# Mutating a nanobody against a Bacteroidota plasmid stabilization protein

Target, a plasmid stabilization protein from Bacteroidota: MVSRKIVIKQTVAESIAEVSWYLESEGLPATAEKFADDVYDFIERLGDNRKRYKTCREPQRTLMGYKCISYKKKYTIVFIELDAEIIICEFIPSKMIHW

Starting nanobody, numbered sequentially along its chain: EVQLVESGGRLVRTGGSLRLSCAASGLTVSKHTISWFRQAPGKEREVVADIYANKNIVWHADFVKGRFTISRDNAKNTVYLQMNSLKPEDTAVYYCARSPSWSLSKADHWGQGTQVTVSS

Backbone model:
């Protein structure tokens, strides 16, 4: 069985880090680490070859063939699905997307 | 005691390939985010790539995109950096480090470094 490799863009790593940095600055370093770890756990599960994902409903991302999935009803993860890898392109608040 | 030991740095020609190794003891590489950094003479240390704890997730800096690949062999407790299409500007001491998954600037354990020199 082949699990697809997950490659994230720098902007995705930065977006996740911004949330964790905020949590650390509020005196919550363990929560900051857990938030990031939980997001990366979720992202890793996208590599499961048995899963199928829908294209984004948002017109421009649909046209480009991007896939979208909700995280905790608060964030949207935008990615490209390839045969051997998944490229994570965005991690943004869902309210920032014009559906 | 946590130790990270880099090896494999050497002189190579432009366009050549090289694989660096980071062997760990006192920690399990699969349970930590491991990063490669590099530092060229007179420049600040910069992050090159990450491999995330217990995850099949990697990140590579834009300046090495498509040329370098980070990987992990859990059985050997070792992280690798495969370096292809090497350029003179890749000349640097390369370090592996343990970092929090959300901030590479907070690496808390470093290896001794291994010198990579890329000739014209």
């Amino acid at each position: 069985m082949v699990s697809r490799k997950i490659v994230i863009k720098q902007t995705v790593a930065e977006s996740i880090a911004e949330v964790s940095w905020y949590l650390e600055s509020e005196g919550l370093p363990a929560t900051a680490e857990k938030f990031a770890d939980d997001v990366y756990d979720f992202i890793e599960r996208l590599g499961d070859n048995r899963k199928r994902y829908k294209t984004c409903r948002e017109p421009q991302r649909t046209l480009m063939g991007y896939k979208c999935i909700s995280y905790k009803k608060k964030y949207t993860i935008v990615f490209i699905e390839l045969d051997a890898e998944i490229i994570i392109c965005e991690f943004i608040p869902s309210k920032m997307i014009h559906w | 005691e946590v130790q990270l030991v880099e090896s494999g740095g050497r002189l190579v020609r432009t366009g050549g390939s090289l694989r660096l190794s980071c062997a760990a003891s006192g920690l399990t590489v699969s349970k930590h985010t491991i990063s490669w950094f590099r530092q060229a003479p007179g420049k600040e240390r910069e992050v090159v790539a990450d491999i995330y704890a217990n995850k099949n997730i990697v990140w590579h800096a834009d300046f090495v995109k498509g040329r370098f690949t980070i990987s992990r062999d859990n059985a050997k407790n070792t992280v690798y950096l495969q370096m292809n299409s090497l350029k003179p500007e890749d000349t640097a001491v390369y370090y592996c480090a343990r970092s929090p998954s959300w901030s590479l600037s907070k690496a808390d354990h470093w290896g001794q470094g291994t010198q990579v020199t890329v000739s014209s």

Every structure and every effect on binding described here is computed, not measured.

## Trial 1: Val58Thr

Q: Is Val58Thr, in the binder's CDR2, predicted to improve on the starting design?

A: No, it is a predicted step backward, and the starting design remains the parent. Neither is placed reliably on the target, so the comparison is uncertain and contacts cannot explain it.

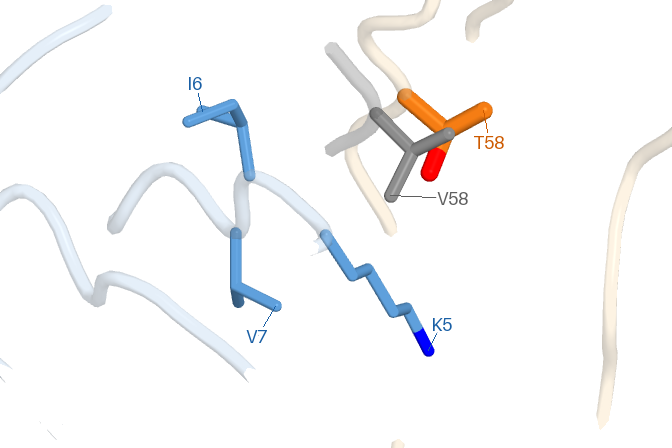
Val58Thr, with the old side chain gray, the new one orange, and target Lys5, Ile6 and Val7 blue. Only one of the repeated predictions is pictured each time, with dashes for its possible hydrogen bonds; the description keeps to bonds found in a majority of the models.

## Trial 2: Ser103Pro

Q: Is modelled binding better or worse with Ser103Pro in CDR3?

A: Better; modelled binding improves, and this variant becomes the parent. The binder now has a credible pose, with Pro103 against target Tyr40. Proline restricts the backbone, which may steady the loop.

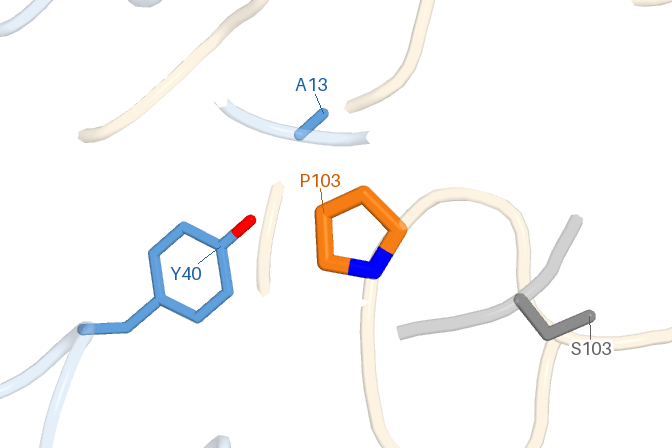
Ser103Pro near target Ala13 and Tyr40, with the old binder laid onto the new pose.

## Trial 3: Leu104Lys

Q: Is predicted binding preserved with Leu104Lys in CDR3?

A: No, it is predicted to weaken, so the parent stays. Leu104 rests on target Ala13, Glu14 and Trp21, whereas lysine only grazes Ala13, Ala17 and Trp21. Binder Asp62 also loses its backbone hydrogen bond to target Gln10. This helical patch seems to suit leucine's shape and nonpolar surface.

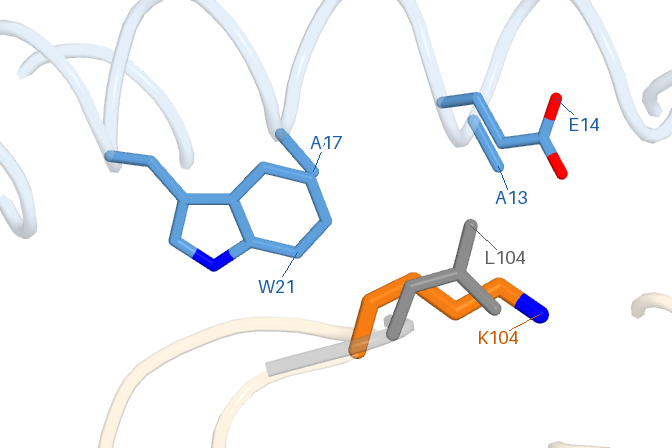
Leu104Lys with target Ala13, Glu14, Ala17 and Trp21.

## Trial 4: Ser101Arg

Q: Would Ser101Arg, in CDR3, be expected to bind better or worse than the parent?

A: Better, by prediction, and it is carried forward. Ser101 hydrogen-bonds to target Glu33, while arginine forms salt bridges with both Glu24 and Glu33. Binder Leu104 loses contact with target Trp21. A longer polar side chain may suit this spot, though the trial cannot separate size from charge.

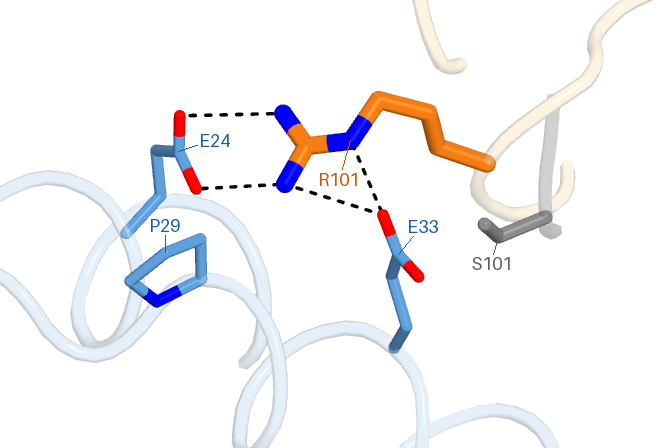
Ser101Arg with target Glu24, Pro29 and Glu33.

## Trial 5: Ile57Tyr

Q: Is Ile57Tyr, in CDR2, predicted to harm binding?

A: Yes, the predicted harm is large, and the parent stays. Ile57 nestles between the target's strand residue Ile6 and helix residues Tyr40 and Glu44. With tyrosine, no reliable pose emerges, perhaps because the ring does not fit.

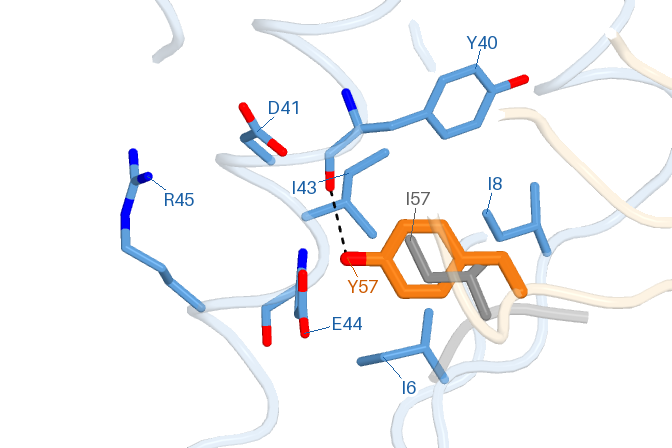
Ile57Tyr with target Ile6, Ile8, Tyr40 and Glu44.

## Trial 6: Trp102Gly

Q: Does Trp102Gly, in CDR3, sacrifice predicted binding strength?

A: Yes, predicted strength falls sharply, so Trp102 stays. Its rings cover target Ala17, Ser20, Trp21, Glu24, Ala32, Glu33 and Ala36. Glycine has no side chain to fill that space, and the pose becomes uncertain, suggesting that tryptophan is an anchor.

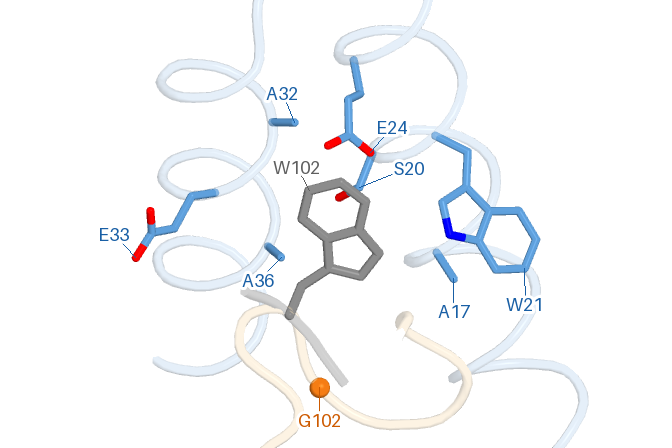
Trp102Gly with target Ala17, Trp21, Glu24, Glu33 and Ala36.

## Trial 7: Val58Ile

Q: Is Val58Ile, in CDR2, a predicted improvement on the parent?

A: No, it is a predicted setback, and Val58 stays. Both residues form backbone hydrogen bonds with target Ile6 and Ile8, and isoleucine adds contact with Val7. Binder Lys55 gains a salt bridge to target Asp37, while binder Ile57 replaces Tyr52 against target Ile8. These contacts do not explain the decline.

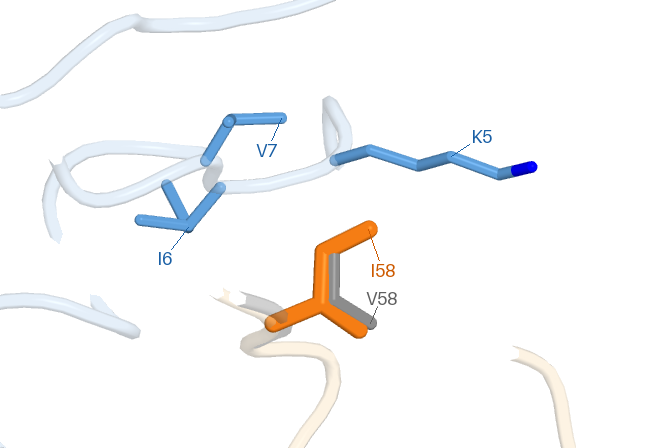
Val58Ile with target Lys5, Ile6 and Val7.

## Trial 8: Tyr52Leu

Q: Does modelled binding get better or worse with Tyr52Leu in CDR2?

A: Better in the model, making this the new parent. Tyr52 touches target Ile8 and Tyr40 and hydrogen-bonds to the latter; leucine keeps only the packing against Tyr40. The contacts do not account for the gain, though a smaller side chain may fit more easily.

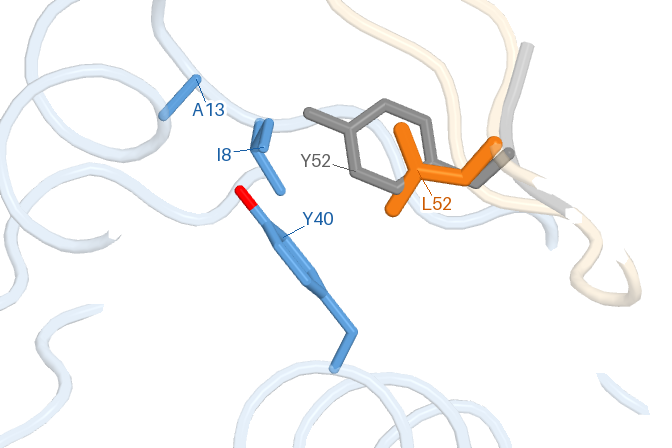
Tyr52Leu with target Ile8, Ala13 and Tyr40.

## Trial 9: Leu104Ile

Q: Is binding expected to be preserved with Leu104Ile in CDR3?

A: No, it is expected to drop, and Leu104 stays. Isoleucine keeps target Ala13 and Glu14 but trades Ala17 for Trp21. Binder Arg101 and Trp102 lose packing against target Glu33 and Glu24, respectively. Branching nearer the backbone may disturb the loop's fit.

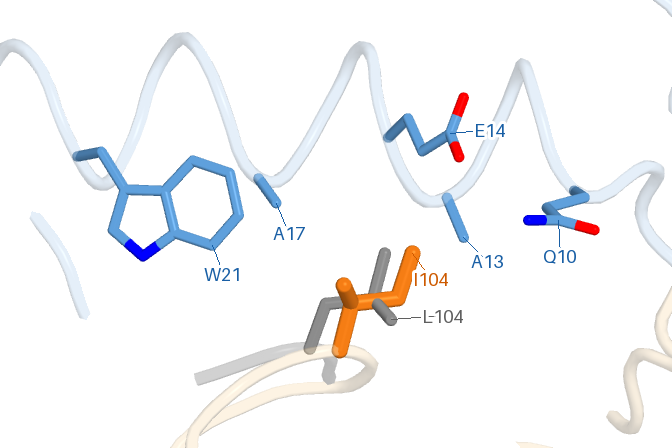
Leu104Ile with target Ala13, Glu14, Ala17 and Trp21.

## Trial 10: Ser105Ile

Q: Would Ser105Ile, in CDR3, be predicted to bind better or worse than the parent?

A: Far worse, by prediction, so Ser105 stays. Serine only brushes target Trp21, and isoleucine makes no consistent contact. Binder Arg101 swaps target Glu24 for Asp37, and binder Trp102 swaps target Ala17 for Tyr40. The damage may therefore be indirect, through a shifted loop.

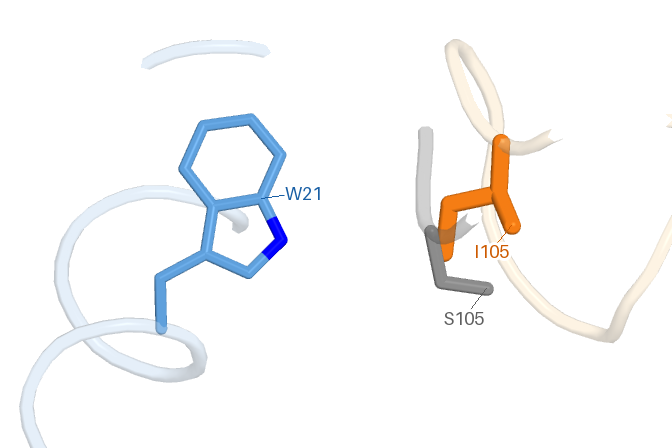
Ser105Ile with target Trp21.

## Trial 11: Ile57Trp

Q: Is Ile57Trp, in CDR2, expected to hurt binding?

A: Yes, the expected loss is severe, and the parent stays. Isoleucine's fit against target Ile6, Tyr40 and Glu44 gives way to an unreliable pose. Like tyrosine, tryptophan is probably too bulky here.

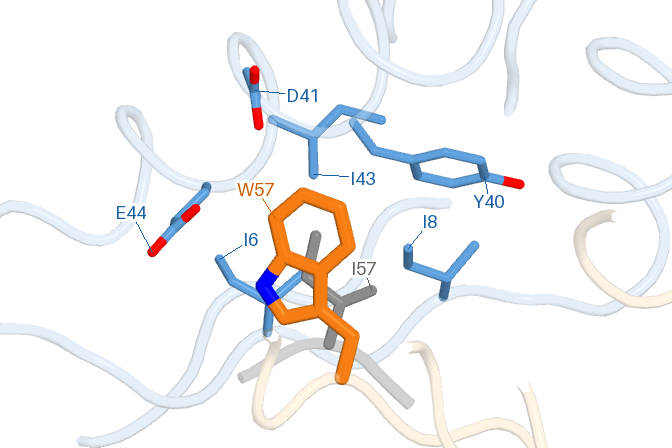
Ile57Trp with target Ile6, Ile8, Tyr40 and Glu44.

## Trial 12: Ile57Phe

Q: Does Ile57Phe, in CDR2, cost computed binding strength?

A: Yes, computed strength plunges, and Ile57 keeps its place against target Ile6, Tyr40 and Glu44. Phenylalanine also gives no dependable pose. Since its ring is nonpolar, size or shape is the likely problem for all three aromatics.

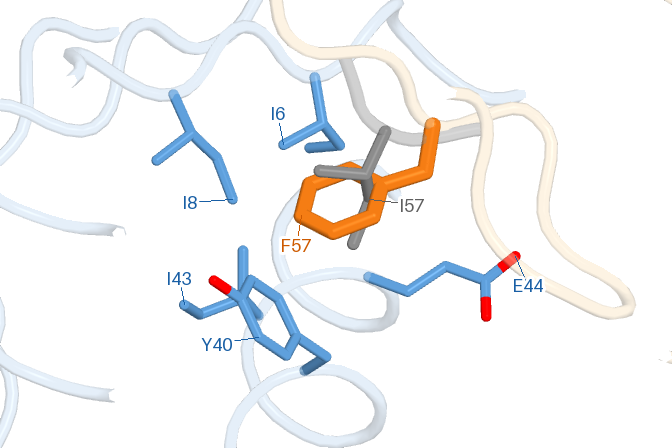
Ile57Phe with target Ile6, Ile8, Tyr40, Ile43 and Glu44.

## Trial 13: Trp59Met

Q: Is Trp59Met, in CDR2, predicted to improve on the parent?

A: Yes, it is a predicted improvement and is carried forward. Methionine keeps tryptophan's contacts with target Ile8 and Gln10 but gives up Ala13. Binder Ile57 gains target Ile8, while binder Leu104 loses target Ala17. A slimmer, flexible side chain may let CDR2 settle against the target's strand.

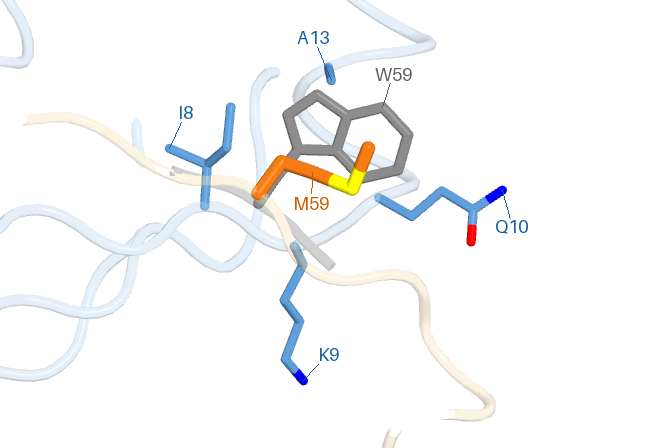
Trp59Met with target Ile8, Lys9, Gln10 and Ala13.

## Trial 14: Leu104Trp

Q: Is modelled binding stronger or weaker with Leu104Trp in CDR3?

A: Weaker in the model, so the parent stays. Leucine lies on target Ala13 and Glu14, whereas tryptophan moves to Ala17, Ser20, Ala36 and Tyr40. Binder Trp102 loses target Ala17, and binder Arg101 its salt bridge to target Glu24, suggesting that the new rings crowd their neighbors.

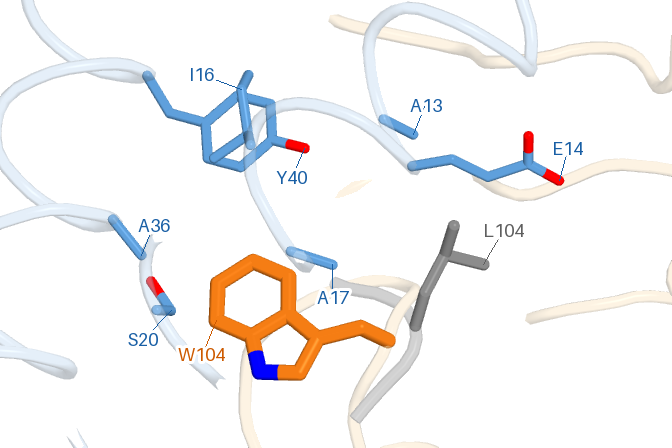
Leu104Trp with target Ala13, Glu14, Ala17, Ser20, Ala36 and Tyr40.

## Trial 15: Trp102Arg

Q: Does predicted binding hold up with Trp102Arg in CDR3?

A: No, predicted binding is reduced, and Trp102 stays. Arginine forms salt bridges with target Glu24 and Glu33 but loses tryptophan's broad packing across the helices. Charge pairing appears to compensate only partly.

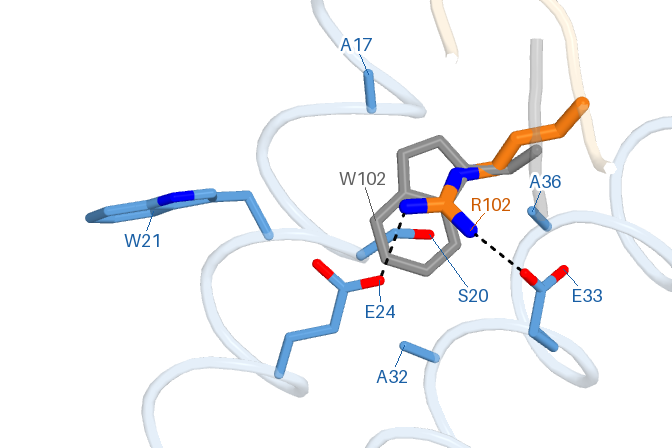
Trp102Arg with target Ala17, Trp21, Glu24, Glu33 and Ala36.

## Trial 16: Lys55Asp

Q: Would Lys55Asp, in CDR2, be expected to bind better or worse than the parent?

A: Much worse, by prediction, so Lys55 stays. Lysine forms salt bridges with target Asp37 and Asp41 and lies against Tyr40 and Glu44. With aspartate, the binder adopts a different pose, pairing Asp55 with target Lys9. The acidic patch probably repels the new negative charge.

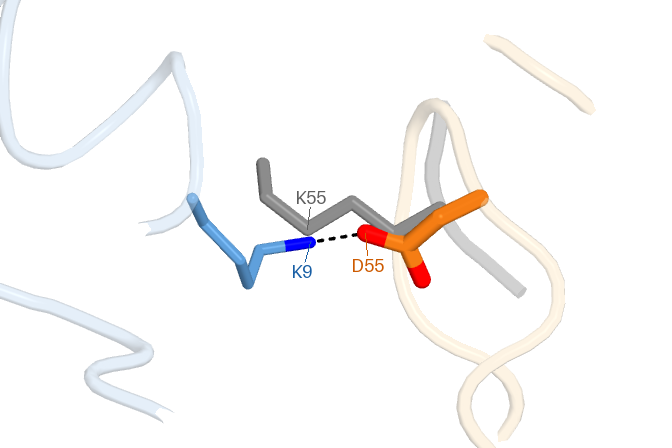
Lys55Asp near target Lys9, with the old binder laid onto the new pose.

## Trial 17: Arg101Asn

Q: Is Arg101Asn, in CDR3, predicted to harm binding?

A: No, it is predicted to be about neutral, and the parent stays. Asparagine loses the salt bridges to target Glu24 and Glu33 but still rests against Glu33. Arginine's advantage over serine therefore may not depend on charge.

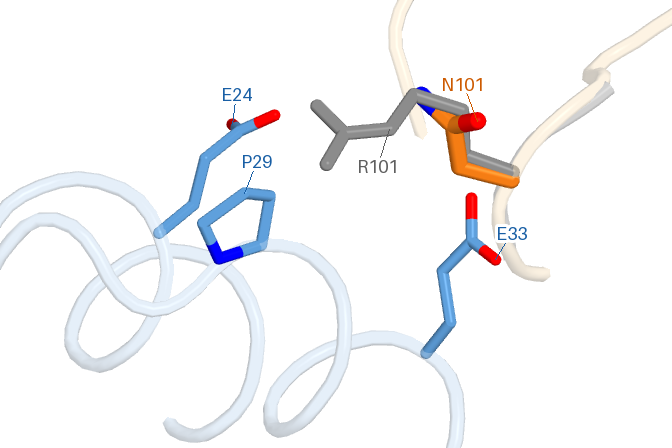
Arg101Asn with target Glu24, Pro29 and Glu33.

## The resulting design

The best design combines Tyr52Leu, Trp59Met, Ser101Arg and Ser103Pro. It is predicted to bind far better than the start, with a confidently modelled interface.

Its sequence: EVQLVESGGRLVRTGGSLRLSCAASGLTVSKHTISWFRQAPGKEREVVADILANKNIVMHADFVKGRFTISRDNAKNTVYLQMNSLKPEDTAVYYCARSPRWPLSKADHWGQGTQVTVSS

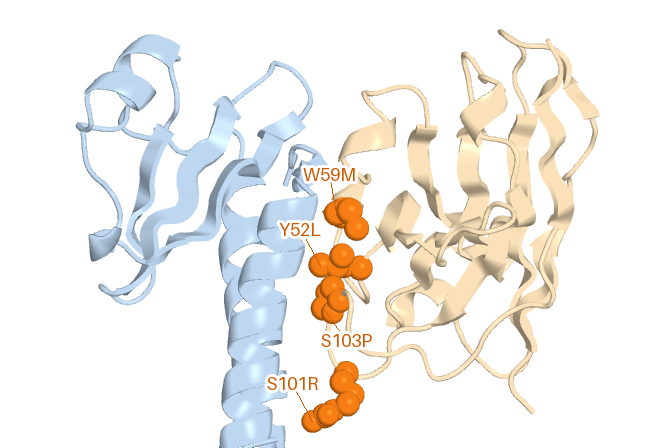
The final complex, with the target pale blue, the binder pale orange and the mutated side chains as orange spheres.

## What this target wants from a binder

Along the target's strand, the predictions favor backbone pairing through binder Asn56 and Val58, with valine preferred to isoleucine. Nearby, they favor medium-sized nonpolar side chains over aromatics at binder Leu52, Met59 and especially Ile57. Binder Lys55 supplies a positive charge facing target Asp37 and Asp41.

Across the target's helices, the predictions favor a broad aromatic at binder Trp102, proline at 103, leucine at 104 and a small serine at 105. Position 101 does about equally well with arginine or asparagine.

The changes they disfavor most are an aromatic at binder position 57, aspartate at 55, glycine at 102 and isoleucine at 105.